Researcher: A helical glutamate, held by the backbone of a nanobody loop, marks this site on the bacterial toxin HicA.

The target sequence is: MTEKILGQMRREPTNVRFSALLKVCTQYFGEPRRSGTSHAVFKTPWPGDPRVNIQNDNGKAKAYQVRQVLQAIEKLTESQHAR

The starting nanobody is: QVQLQESGGGLVQTGGSLRLSCKASGRAFDDYTMAWSRQAPGKQREFVASIGALTRRTYYSGSVKGRFTVSRDNAKETVYLQMNDLKPEDSAVYYCAARDFIKRASYPGGYDYWGRGTQVTVSS

Co-folded model of the target and the binder:
């Protein structure tokens, strides 16, 4: 489930499959607005950072992008709440 | 889980300042969004301020924006609320709260852990 994948991203950002990260990004940000065979770019509702760009590195996601995606998810969920 | 303990409340005159602290114990303080809420007698508990776990973004209610500052020190597992230019309307019990945004992704607006509160009283 997505909670399990998010937990893995937080605990082990160096050990996340690209396919799993793609699923998570699609769930939170929708279909990628630009994708190739080895990476995908997602739209965010804010200008600038954090951006949601992910790259396939031999089946694995890049750790710094895993961390950026977590930051983007936190921002998305907090910005959609009344607080 | 996590246990939260507030301190720093007290009696202060209008225009004065107080700094509240909230010490967390337990596991994984770095994973939690930390927040302050308050409740005055006869009123519902209301949001005051929050600070994110990863982004460190801060949010404030309109009634305190510009006067209050939330911050965190993850090494000390502590969140702070600096309250300046206090008004009688700020008198309340102030509660520290925590949530893990990963576990609450589908039901926003809630906190899982709460402290016992610290009383702030602002005199005229």

Modeller: That is the target's Glu74, hydrogen-bonded to the binder's CDR2. All structures and outcomes here are computed predictions, plausible but unmeasured. Every mutation is in the binder and is made on the running best.

Researcher: Asp100 in CDR3 forms a salt bridge with target Arg10. Tighter or looser binding after D100H?

Modeller: Looser, in the prediction. Histidine finds no steady contact and the binder shifts, probably because the charge pair is gone.

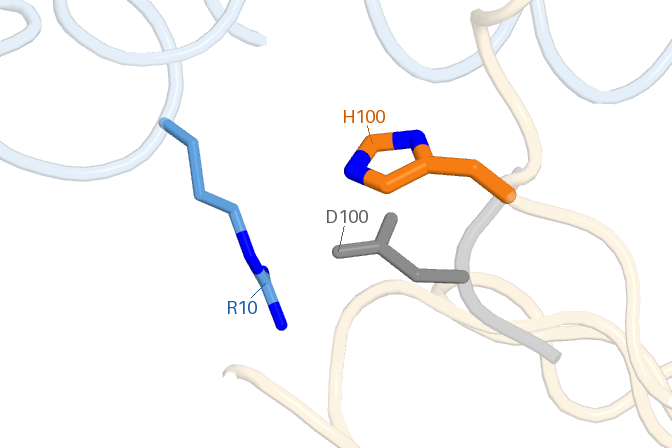
D100H beside target Arg10, with the old side chain gray, the new one orange and target residues blue. In every panel, a dashed line is a polar contact in that particular model; the description keeps to bonds found in a majority of the models.

Researcher: Asp31 in CDR1 also pairs with target Arg10, while Ile102 in CDR3 rests against target Glu3, Leu6 and Arg10. Would you keep D31Y/I102R or drop it?

Modeller: Drop it; predicted binding suffers badly, and no reliable pose emerges. Removing an acid and adding a positive charge near Arg10 could each contribute.

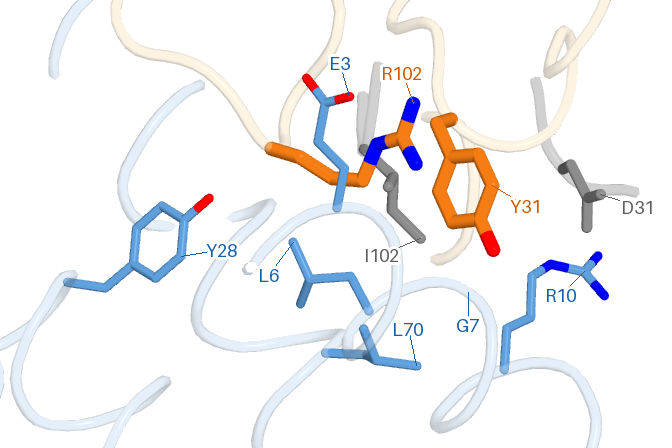
D31Y/I102R with target Glu3, Leu6, Arg10 and Tyr28.

Researcher: Gly52 in CDR2 grazes target Glu74 and Glu78, and Phe101 in CDR3 lies against Glu74. Is G52P/F101D expected to enhance or reduce affinity?

Modeller: It is expected to reduce it sharply. The binder cannot be placed with confidence. Aspartate may repel Glu74, or proline may distort CDR2.

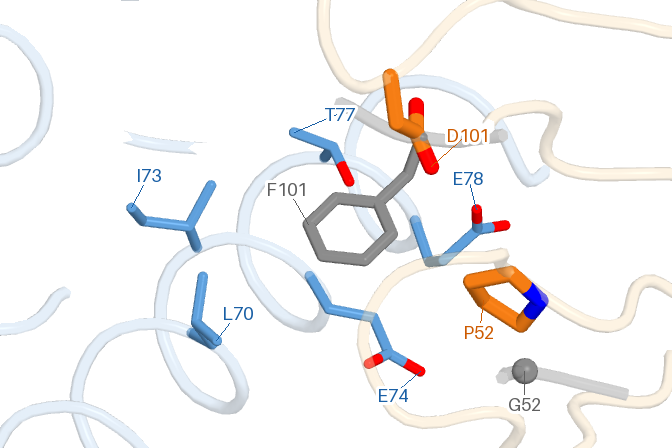
G52P/F101D with target Leu70, Ile73, Glu74 and Glu78.

Researcher: F101H/P108L replaces that phenylalanine and a CDR3 proline touching target His81. Would the binder hold on more firmly?

Modeller: No, far less firmly, the model suggests, with no convincing placement. A more polar ring may suit the nearby target Leu70 and Ile73 poorly, though neither mutation is isolated.

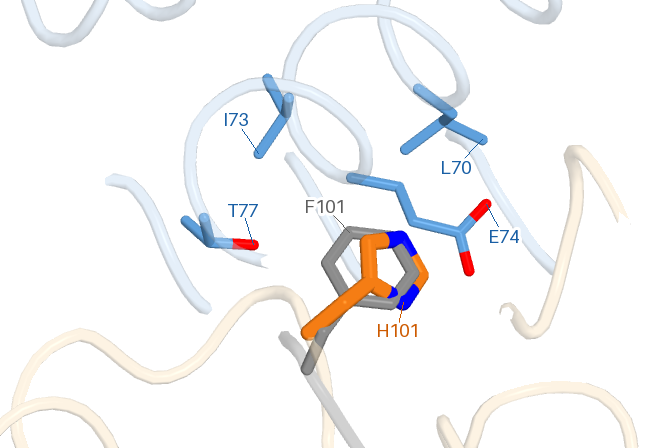
F101H with target Leu70, Ile73, Glu74 and Thr77.

Researcher: Tighter or looser after P108E alone, at that contact with target His81?

Modeller: Neither, really, as modelled. Glutamate only brushes His81, which suggests the proline's packing contributes little. The starting design remains the running best.

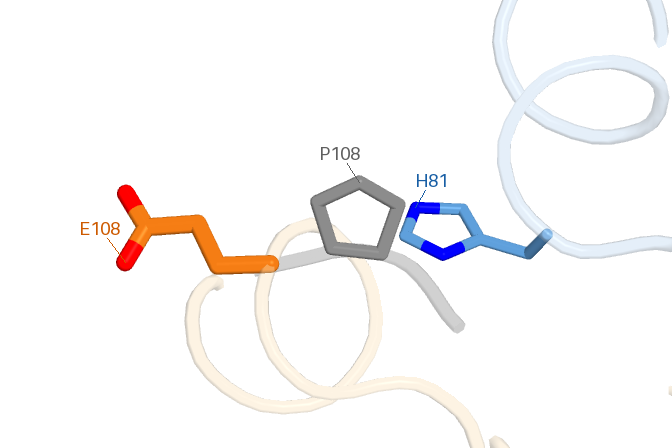
P108E beside target His81.

Researcher: Thr33 in CDR1 just reaches target Glu74, and Ile102 covers target Glu3, Leu6 and Arg10. Keep or drop T33V/I102S?

Modeller: Drop it; computed binding is much weaker. Without a dependable pose, the contacts cannot say which mutation is responsible.

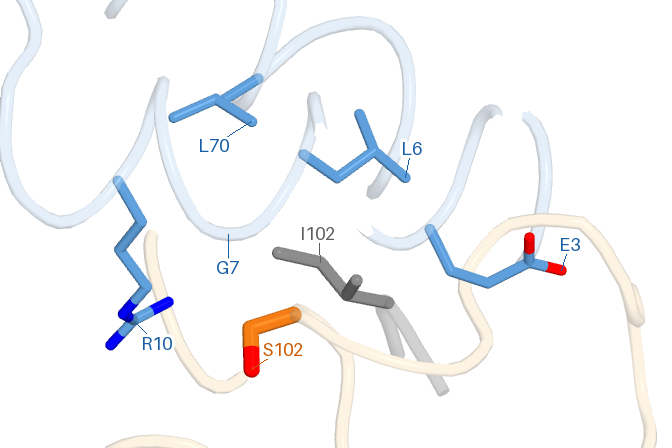
I102S with target Glu3, Leu6 and Arg10.

Researcher: T33F/D100N changes the same threonine and the aspartate paired with target Arg10. Enhancing or reducing?

Modeller: Expected to be reducing. Phe33 gains packing against target Glu78, but Asn100 has no lasting partner. The lost salt bridge plausibly outweighs the gain.

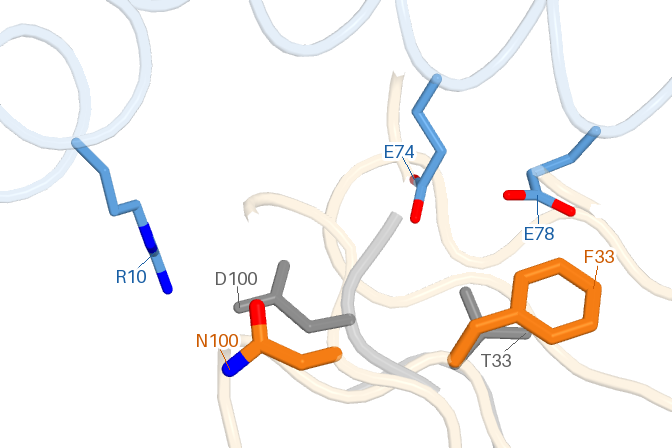
T33F/D100N with target Arg10, Glu74 and Glu78.

Researcher: With D100F replacing that partner of target Arg10, would the hold be firmer?

Modeller: No, it is predicted to be far weaker, with no trustworthy pose. Phenylalanine removes the charge and may be too bulky here.

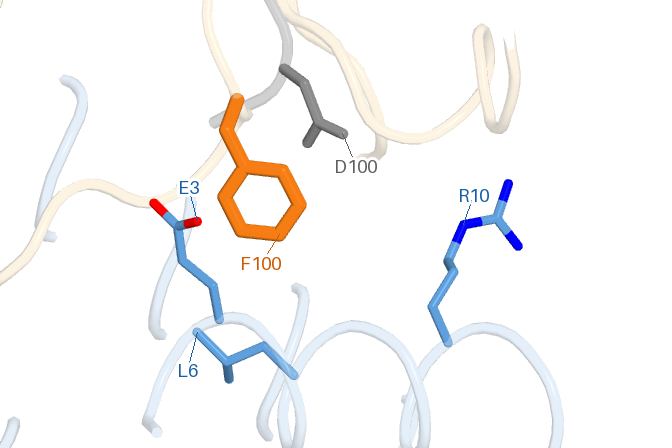
D100F with target Glu3, Leu6 and Arg10.

Researcher: In CDR2, Thr55 touches target Gln71, Glu74 and Lys75, and Tyr59 leans on target Glu78. Tighter or looser after T55I/Y59F?

Modeller: Looser, by prediction. Ile55 keeps the backbone hydrogen bond to Glu74 but stops packing against it, while Phe59 extends to target Ser79 and Ala82. The binder's Asp100 also loses its salt bridge. Removing hydroxyls beside an acidic surface may be a poor trade.

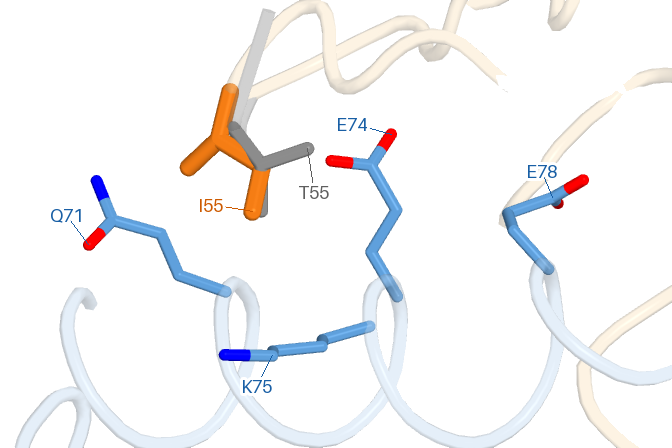
T55I with target Gln71, Glu74, Lys75 and Glu78.

Researcher: Leu54 in CDR2 sits against target Leu70 and Gln71, with a backbone bond to Glu74. Tyr107 in CDR3 has no stable contact. Would you keep L54I/Y107P?

Modeller: Keep it; predicted binding improves, and this becomes the running best. Ile54 adds packing against Glu74, and the binder's Arg99 pairs with target Glu78. Pro107 stays off the target. Isoleucine may fit better, or proline may stiffen CDR3; the two cannot be separated.

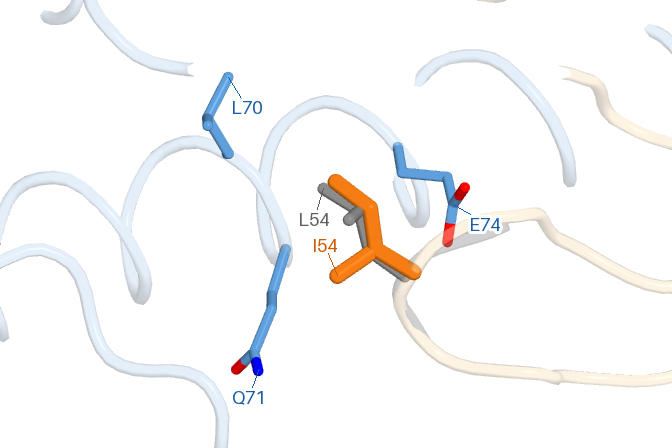
L54I with target Leu70, Gln71 and Glu74.

Researcher: Thr55 now touches target Gln71 and hydrogen-bonds to Glu74, while Asp100 still pairs with target Arg10. Should T55R/D100H enhance or reduce affinity?

Modeller: It is expected to enhance it, and both mutations carry forward. The pose shifts, and Arg55 forms salt bridges with target Glu74 and Glu78, despite the like charge of Lys75 nearby. His100 has no steady contact. Since D100H alone hurts the starting design, arginine probably supplies the gain.

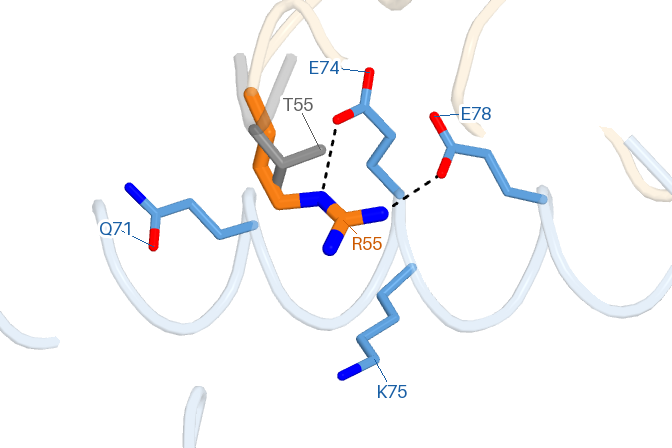
T55R with target Gln71, Glu74, Lys75 and Glu78.

Researcher: Asp31 now pairs with target Arg10 and Arg11. Ile102 touches target Glu3 and Leu6, with a backbone bond to Tyr28. Would D31W/I102K hold more firmly?

Modeller: No, far less firmly in the model, which finds no credible pose. As with D31Y/I102R, losing the acid beside the target's arginines is a reasonable but unproven explanation.

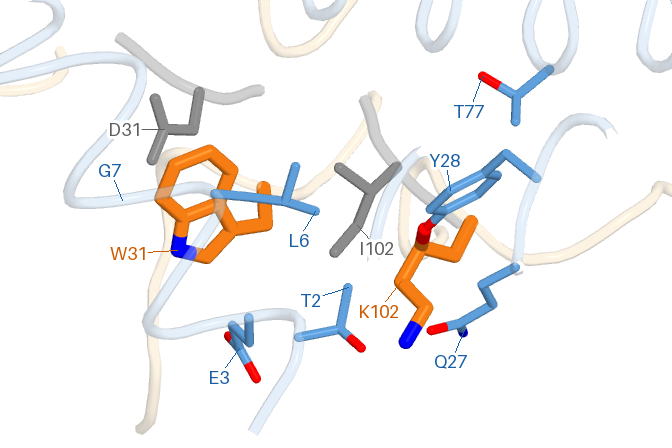
D31W/I102K with target Glu3, Leu6, Gln27 and Tyr28.

Researcher: Ser106 in CDR3 makes no persistent target contact. Tighter or looser after S106T?

Modeller: Neither, in the prediction. Threonine also stays clear of the target, which probably explains it, although a few contacts elsewhere lapse. The running best stands.

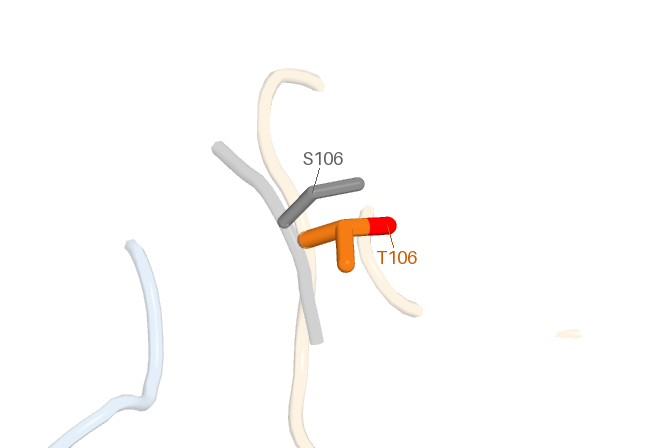
S106T, with no target residue close enough to draw.

Researcher: Gly110 in CDR3 skims target His81. Keep or drop G110A?

Modeller: Either way; computed binding hardly shifts, so glycine stays. Alanine loses that light touch, and backbone bonds to target Tyr28 and His81 disappear elsewhere, apparently at little cost.

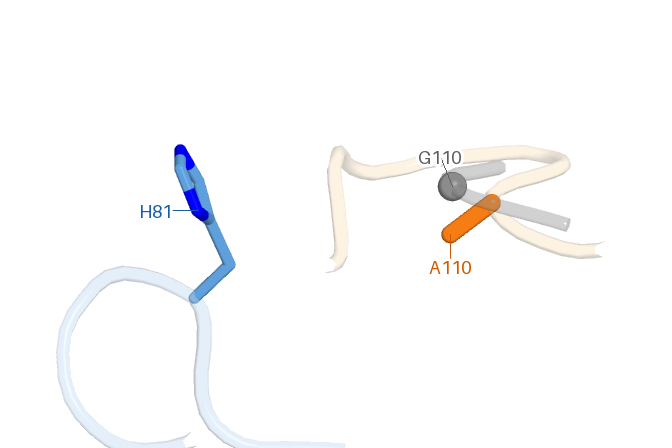
G110A beside target His81.

Researcher: Arg55 bridges target Glu74 and Glu78 and lies along Gln71 and Lys75. Is R55N enhancing or reducing?

Modeller: Expected to be strongly reducing. Asparagine hydrogen-bonds to Glu74 but loses the salt bridges and packing. The binder's Arg57 picks up Glu78 without rescuing it, so charge and reach at position 55 both seem valuable.

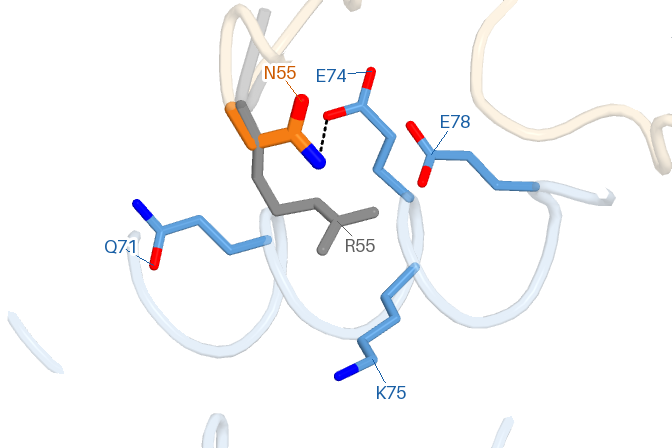
R55N with target Gln71, Glu74, Lys75 and Glu78.

Researcher: I102G removes the side chain resting on target Glu3 and Leu6. Would that mutant hold more firmly?

Modeller: Yes, more firmly, as predicted by the model, and it becomes the running best. Gly102 keeps the backbone bond to target Tyr28, while the binder's His100 takes over the packing against Glu3 and Leu6. Its Ala53 also gains a backbone bond to target Arg10. Glycine may give the loop room to settle.

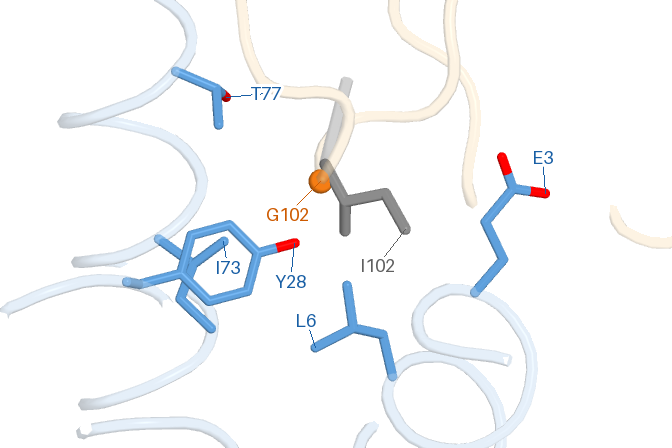
I102G with target Glu3, Leu6 and Tyr28.

Researcher: Arg55 holds the target's Glu74 and Glu78, and His100 now covers its Glu3 and Leu6. Tighter or looser after R55T/H100S?

Modeller: Much looser, as computed. Thr55 hydrogen-bonds to Glu74 but cannot form salt bridges, and Ser100 makes no consistent contact. This resembles R55N, though losing the histidine's packing may add to the damage.

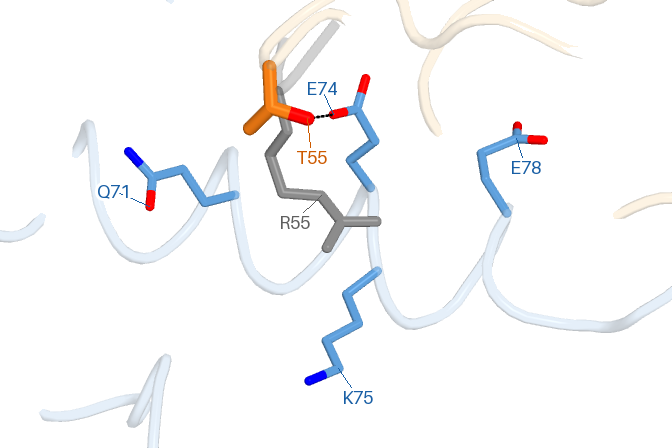
R55T with target Gln71, Glu74, Lys75 and Glu78.

Researcher: Ile54 nestles among target Arg10, Leu70, Gln71 and Glu74. Arg104 in CDR3 touches target Tyr28 and bonds to the backbone of Gln27. Would you keep I54V/R104L?

Modeller: Either way; predicted binding is about level, and the running best stays. Valine retains the same partners, while Leu104 gives up the hydrogen bond and meets target Tyr28 and Thr77. Preserved packing probably suffices.

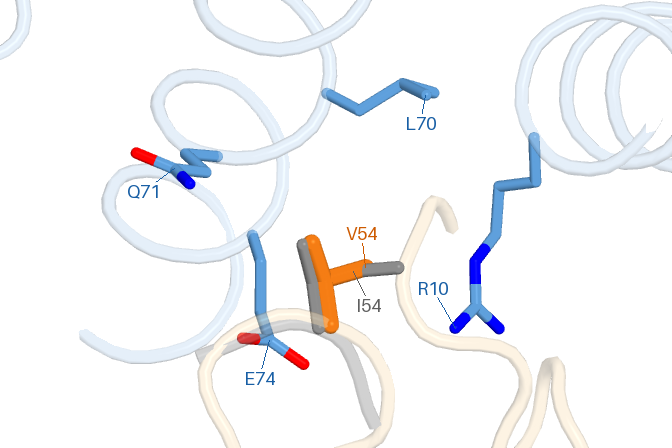
I54V with target Arg10, Leu70, Gln71 and Glu74.

Researcher: In CDR3, Arg99 now rests on target His81, and Ala105 on target Gln80 and His81. Is R99V/A105T enhancing or reducing?

Modeller: Expected to be neither, so it is not carried forward. Val99 still meets His81, and Thr105 makes a backbone hydrogen bond with Gln80. New packing around target His81 and Ala82 may offset the binder's Arg55 losing its salt bridge to Glu74.

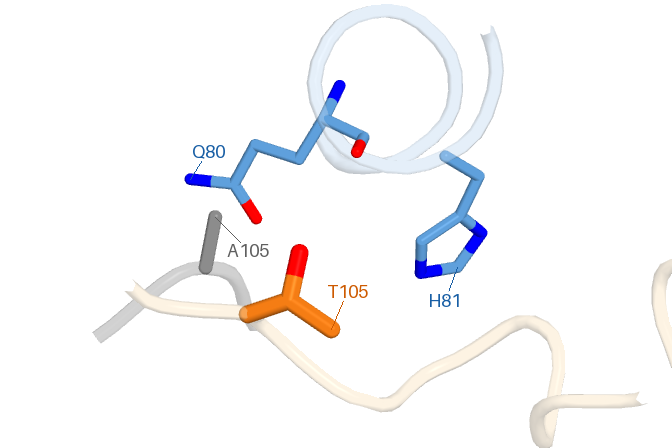
A105T with target Gln80 and His81.

Researcher: Which design is best overall?

Modeller: The one carrying L54I/T55R/D100H/I102G/Y107P, predicted to bind far better than the start, with a confidently modelled interface.

Its sequence is: QVQLQESGGGLVQTGGSLRLSCKASGRAFDDYTMAWSRQAPGKQREFVASIGAIRRRTYYSGSVKGRFTVSRDNAKETVYLQMNDLKPEDSAVYYCAARHFGKRASPPGGYDYWGRGTQVTVSS

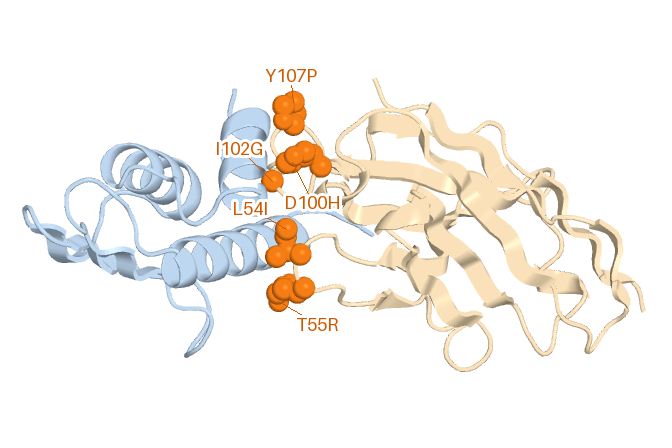
The whole final complex, target pale blue and binder pale orange, with side chains that differ from the start as orange spheres.

Researcher: What does this target want from a binder?

Modeller: The predictions favor a CDR2 whose backbone holds target Glu74, with a branched hydrophobic residue, isoleucine or valine, at binder position 54. At 55 they favor arginine, long and positive enough to pair with target Glu74 and Glu78. Short polar replacements there fare much worse.

They also favor keeping the binder's Asp31 opposite target Arg10 and Arg11, and its Phe101 against target Leu6, Leu70 and Ile73, though the evidence for both comes from double mutants. Binder position 100 depends on its surroundings: aspartate suits the starting pose, while histidine packs against the target once Arg55 and Gly102 are present. Glycine is preferred at 102, whereas the double mutants with arginine, lysine or serine there all do poorly.

Binder positions 99, 104, 105, 106, 108 and 110 tolerate the substitutions tried. What the predictions discourage is putting polar residues at 101 or giving up a salt bridge without gaining something comparable in return.